Nanobody variants against a Vibrio DUF3019 domain-containing protein

The target, a DUF3019 domain-containing protein from Vibrio: MKHKLFIALGLSLFGTAAMAQSLPPASIQSLGCDQATNRCSLTLNLEQVGPAECTANQITWESDSEQGKLAVALLSSAMMTNHQVEIELSNACYNALPELASFNVLARKSVK

The starting nanobody, numbered sequentially rather than by an antibody scheme: EVQLVESGGGLVQAGGSLRLSCVASGITIRDDIMAWYRQPPGNERDWVATILGSTKAYADSVKGRFTVSRDNAKNTLYLQMNSLEPEDTATYYCWDFDNYIWGQGTLVTVSS

In silico complex, binder last:
């Protein structure tokens, strides 16, 4: 269980993202970015996620920070190499989409 | 049998360069989370670098001097080490996070 990469996103000026929801391990089905808004989003093999105010099948984050750029790189590599991820959502919504707080990339097998 | 075999270690003067290789057999490493670790004499094994797909991460002590890479056709992981310092003296190990396999290590000695 020491084989995951952890990155915390969505930190506020007061230092701590509120981790409103931890999602089960899931596969990334798509990932895309919009350079006009500096935002990226992804979909998982889960139907709907997020708080009642922004329950959706997409998860979004700001891509122009150091952490956001690293998230794009690691999550896209995880998708392309068929690694599952554990995603934590914040309490925040952006255009009716839940906001990414942090994630871990999981090794494909436990003990083989 | 599944194996990781490191090579390319040796004696090098401070400021010099060295390239380590880790050849995998019995597994294909293209899509695996792969890493380099090092164990200085009399010390614990320390993380050096990780690669997943095209995404790379480095320990602060080697950032800018070391580059991890992978040649998928040769099923080989590399560590290019530049601007070597005496503190880089260690046995260097290759690690596959997905298969839980260590190599046997290759010794690097950096003299002043």

All structures and outcomes here are computed, so each verdict rests on a predicted interface rather than a laboratory measurement.

1. Would asparagine in place of both Asp31 and Ile33, in the binder's CDR1, be worth keeping? No, predicted binding falls far below that of the starting design, the first reference. Asp31 rests against target Thr81 and makes a backbone hydrogen bond to target Arg108, while Ile33 lies against target His83. The variant has no reliable pose, and neither change can be blamed alone.

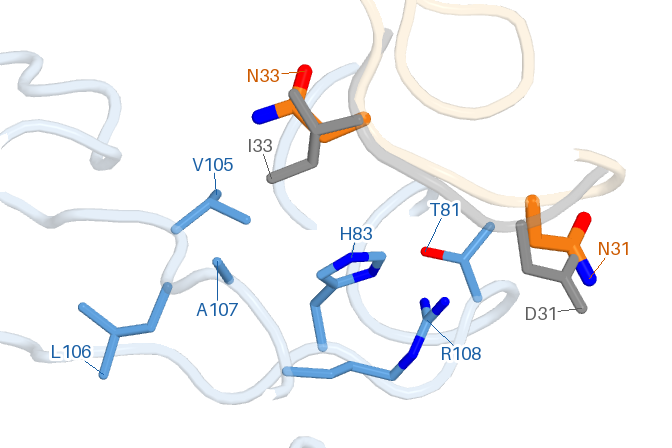
Asparagine in place of Asp31 and Ile33, overlaid on the earlier pose near target Thr81, His83 and Arg108, with old side chains gray, new ones orange and target residues blue. Each close-up shows one of several predicted models, with close polar atoms joined by dashes; the text follows the consensus of the predictions, so the two can differ.

2. Does tyrosine in place of binder Asp32 give tighter binding than the reference? No, it is predicted to be much weaker. Asp32 forms a salt bridge with target Arg108, which a neutral ring cannot reproduce. That is the likely cause, although the variant's placement is uncertain.

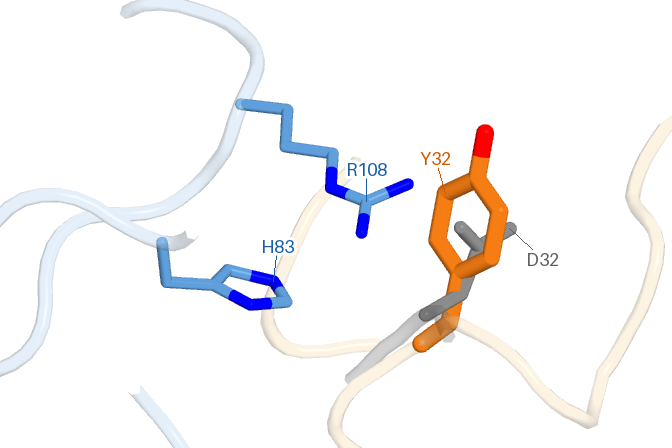
Tyrosine in place of Asp32, with target His83 and Arg108.

3. Is glutamate in place of binder Asp31, with glutamine in place of Tyr100 in CDR3, favourable for binding? The prediction is unfavourable. Glutamate keeps the charge but is longer, and may fit less well against target Thr81. Tyr100 has no consistent partner in the reference, but without a dependable new pose either change could be responsible.

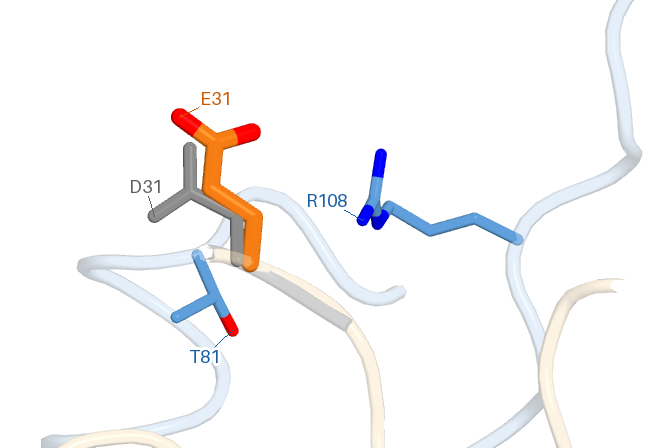
Glutamate in place of Asp31, with target Thr81 and Arg108.

4. How would the binder fare with serine in place of Asn99 in CDR3? Likely worse than the reference. Asn99 hydrogen-bonds to target Lys109, and serine may be too short to reach it, though the modelled pose is too doubtful to confirm this.

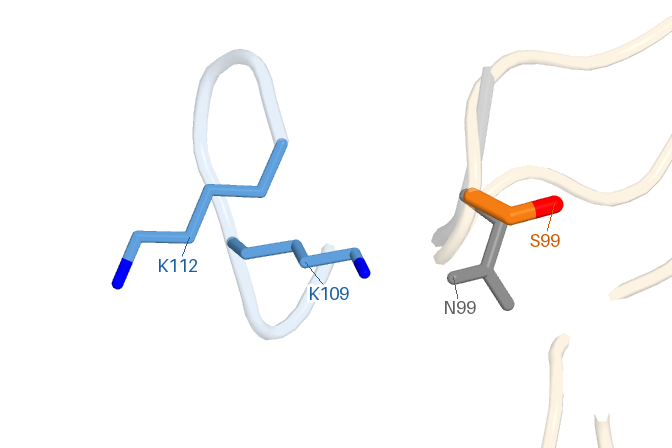
Serine in place of Asn99, overlaid on the earlier pose near target Lys109 and Lys112.

5. Would the binder gain from leucine in place of Thr50 in CDR2 and tyrosine in place of Phe97 in CDR3? Yes, predicted binding improves, and both changes enter the reference. Position 50 has no stable target contact before or after. Phe97 grazes target Ala107, and tyrosine, with its added hydroxyl, also brushes target Leu5. Such faint contacts do not explain the gain.

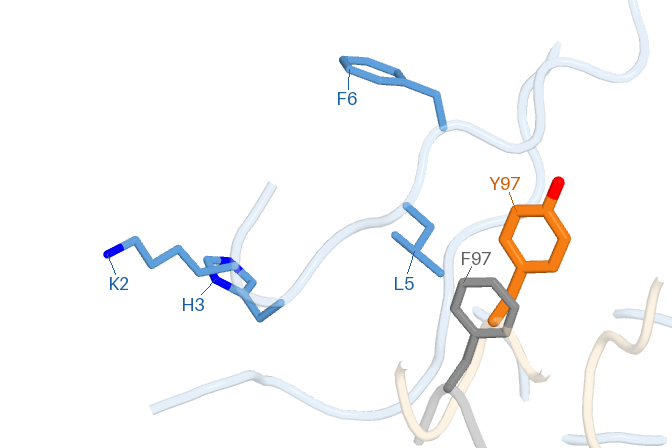
Tyrosine in place of Phe97, with target Lys2, His3, Leu5 and Phe6.

6. Does phenylalanine in place of binder Asn99 tighten binding? No, the modelled binding is weaker. The ring settles against target Val111 but cannot keep the hydrogen bond to target Lys109. Binder Asp98 also loses its packing against target His83. New contacts from binder Leu52 and Tyr97, to target His83 and Ala107 respectively, apparently do not compensate.

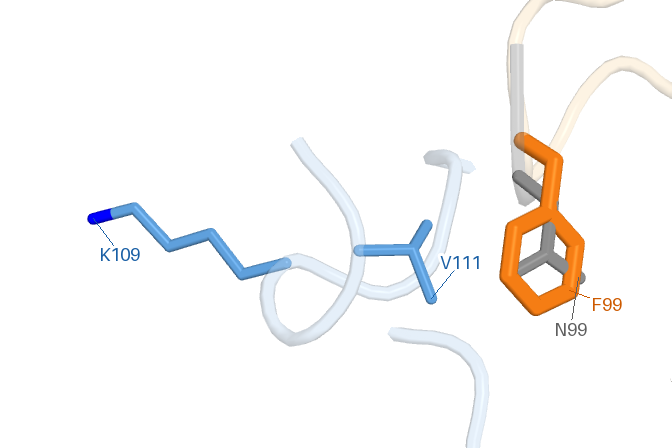
Phenylalanine in place of Asn99, with target Lys109 and Val111.

7. Is valine in place of Ala57, in the binder's CDR2, favourable or unfavourable? It is predicted to be favourable, and joins the reference. Alanine makes no lasting contact, whereas valine just reaches target Leu70 and Leu74. A somewhat larger nonpolar side chain plausibly suits this hydrophobic helix face.

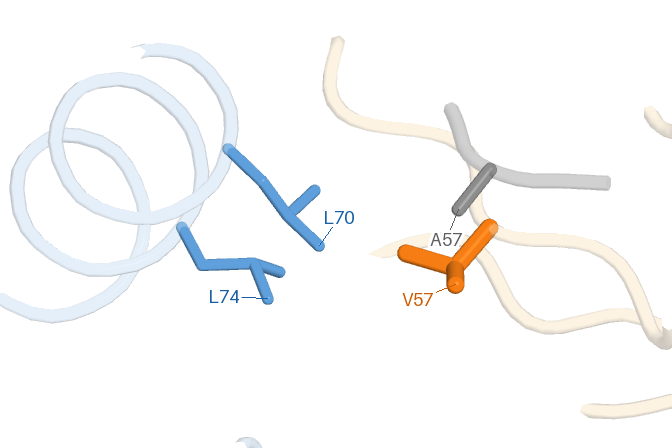
Valine in place of Ala57, with target Leu70 and Leu74.

8. Were the binder to carry isoleucine in place of Leu50, how would it compare? Likely far worse. In the current reference, Leu50 lies against target Leu5. Isoleucine instead skims target Ala73, Leu74 and Ser77, the binder shifts, and its Asp98 stops packing against target Arg108. Isoleucine's particular shape may fit poorly in the earlier pose.

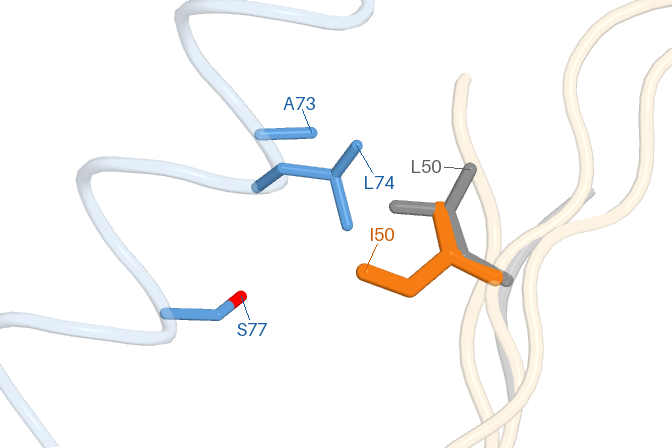
Isoleucine in place of Leu50, with the old binder overlaid on the new pose near target Ala73, Leu74 and Ser77.

9. Would threonine in place of binder Leu50 be worth adopting? Not especially: predicted binding barely changes, and leucine stays. The contact with target Leu5 disappears, so it seems dispensable. This reversal points to Tyr97 as the more useful change in trial 5, although Val57 is now present too.

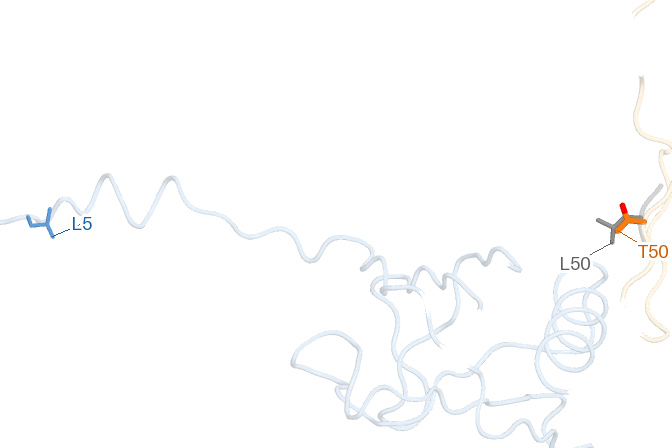
Threonine in place of Leu50, with target Leu5.

10. Does the binder hold more tightly with glutamate in place of Asp31 and aspartate in place of Leu52? No, it is expected to hold far less tightly. Asp31 contacts target Thr81 and Arg108, while Leu52 in CDR2 covers target Ser77, Ala78 and Thr81 and makes a backbone hydrogen bond to Ser77. Burying a charge against that helix could be costly, but no trustworthy pose emerges and neither change is isolated.

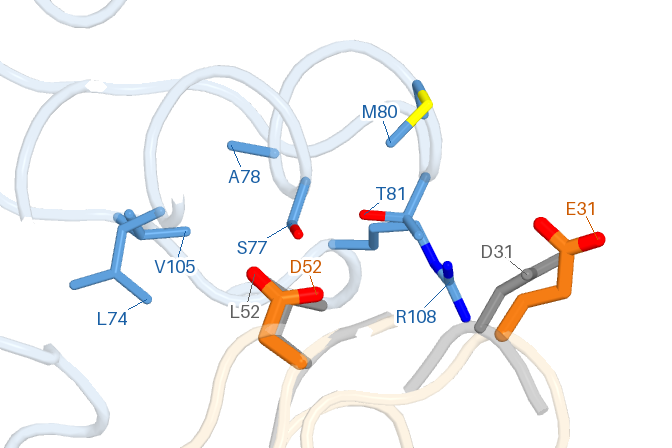
Glutamate in place of Asp31 and aspartate in place of Leu52, overlaid on the earlier pose near target Ser77, Ala78, Thr81 and Arg108.

11. Does glutamine in place of binder Tyr97 help or hurt binding? Neither: it looks neutral in the prediction, and tyrosine stays. Tyr97 leans on target His3, whereas glutamine meets target Leu5, and binder Asp98 loses packing against target His83 and Arg108. The target's N-terminal stretch seems to accept more than one arrangement.

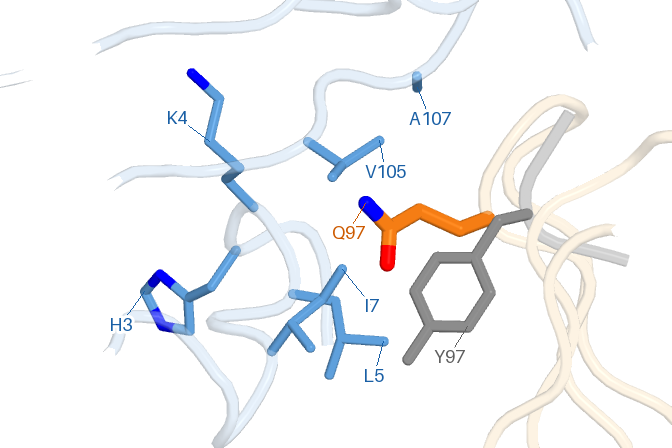
Glutamine in place of Tyr97, with target His3, Lys4, Leu5 and Ala107.

12. How would tyrosine in place of binder Leu52 fare? Likely far worse than the reference. Leucine sits against target Ser77, Ala78 and Thr81, where a long, rigid ring may lack room. Crowding is only an inference, since the variant cannot be placed reliably.

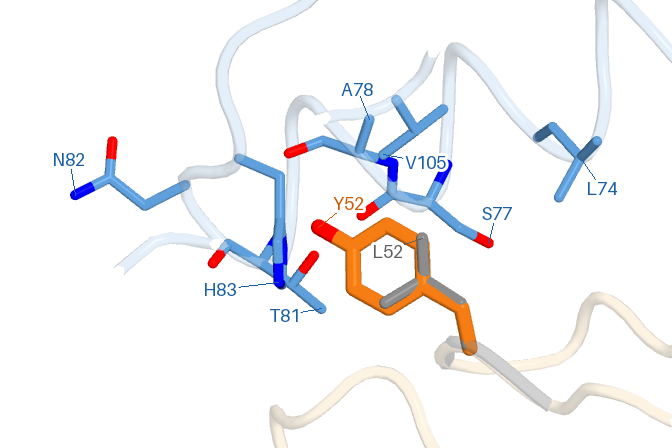
Tyrosine in place of Leu52, overlaid on the earlier pose near target Leu74, Ser77, Ala78 and Thr81.

13. Is glutamate in place of Trp95, in the binder's CDR3, worth keeping? Yes, computed binding improves, and this variant becomes the reference. Tryptophan presses against target His3, which glutamate only grazes. Binder Tyr97 gains packing against target Lys4 and Ala107, while binder Asp98 loses it against target Arg108. Removing the bulky ring may let Tyr97 settle closer.

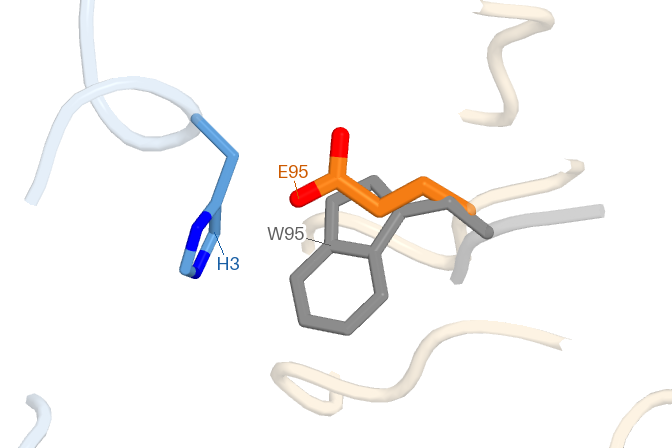
Glutamate in place of Trp95, with target His3.

14. Do glycine in place of binder Asp31 and proline in place of Tyr100 tighten binding? No, they are predicted to loosen it. Glycine keeps the backbone hydrogen bond to target Arg108 but gives up target Thr81, and proline loses the contacts Tyr100 now makes with target His3 and Val111. Binder Leu52 gains packing while Tyr97 loses some. Lost side-chain contact at either changed position could explain the decline.

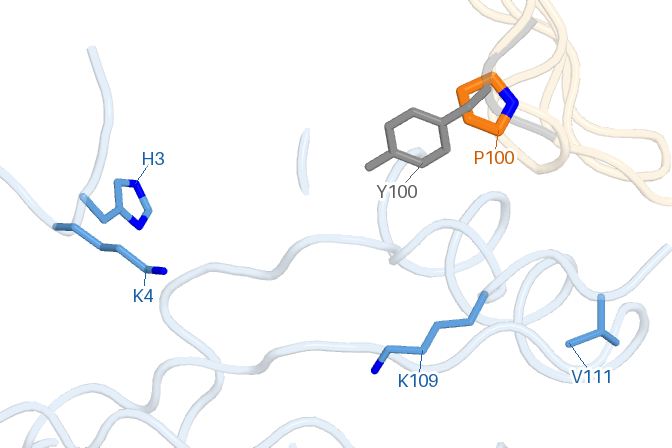
Proline in place of Tyr100, with target His3, Lys4, Lys109 and Val111.

15. Is glutamine in place of binder Asp32, with isoleucine in place of Asp98, favourable? The pair is predicted to be strongly unfavourable. Asp32 pairs with the charge of target Arg108, and Asp98 hydrogen-bonds to that residue's backbone and to target His83. The new pose is uncertain, but removing both carboxylates probably dismantles this polar network.

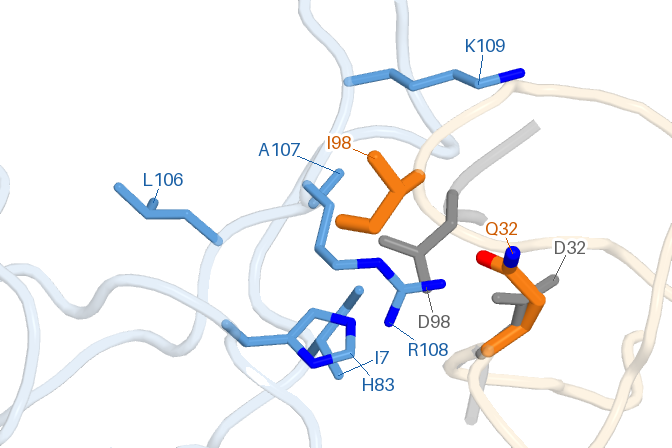
Glutamine in place of Asp32 and isoleucine in place of Asp98, overlaid on the earlier pose near target His83 and Arg108.

16. With Glu95 present, how would the binder fare with tyrosine in place of Leu52? Likely far worse than the reference, as in trial 12. Leu52 still rests on target Ser77 and Thr81, and the variant again finds no convincing pose, which suggests a local problem of fit.

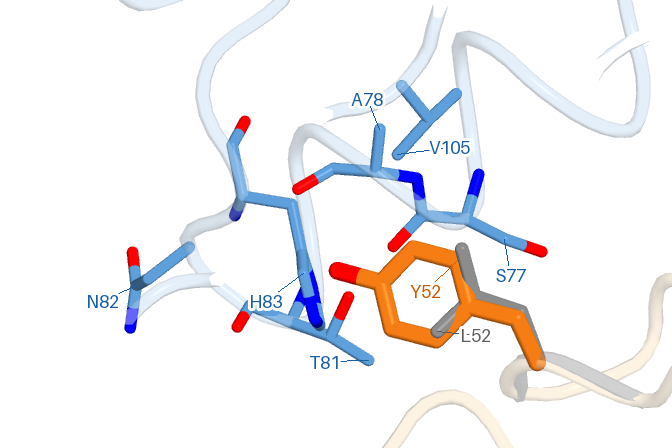
Tyrosine in place of Leu52, overlaid on the earlier pose near target Ser77, Thr81 and His83.

The best design overall comes from trial 13 and carries Leu50, Val57, Glu95 and Tyr97. It is predicted to bind far better than the start, with moderate confidence in its interface.

Its sequence: EVQLVESGGGLVQAGGSLRLSCVASGITIRDDIMAWYRQPPGNERDWVALILGSTKVYADSVKGRFTVSRDNAKNTLYLQMNSLEPEDTATYYCEDYDNYIWGQGTLVTVSS

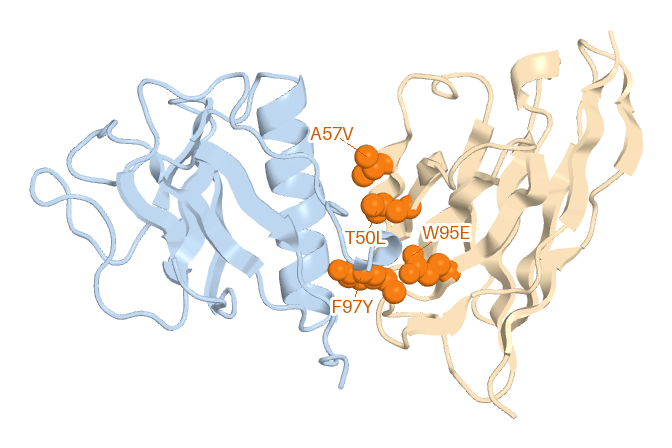
The final complex, with the target pale blue, the binder pale orange and side chains that differ from the start as orange spheres.

The predictions favour a binder that meets the target's His83 and basic C-terminal loop with polar side chains: Asp32 for the salt bridge to target Arg108, Asp98 for hydrogen bonds to target His83 and the Arg108 backbone, and Asn99 for target Lys109. Along the target helix from Leu70 to Thr81, they favour modest aliphatic side chains, Leu52 and Val57. Binder Thr55, never varied, hydrogen-bonds there to target Ala73 and Ser77.

Near the target's N-terminus there is more latitude. Binder position 50 accepts leucine or threonine, 97 accepts tyrosine or glutamine, and 95 does better with glutamate than tryptophan. Binder Asp31, Ile33 and Tyr100 seem worth retaining, though they were changed only in paired trials. The predictions argue against isoleucine at 50, tyrosine at 32 or 52, serine or phenylalanine at 99 and, less certainly, aspartate at 52 or isoleucine at 98.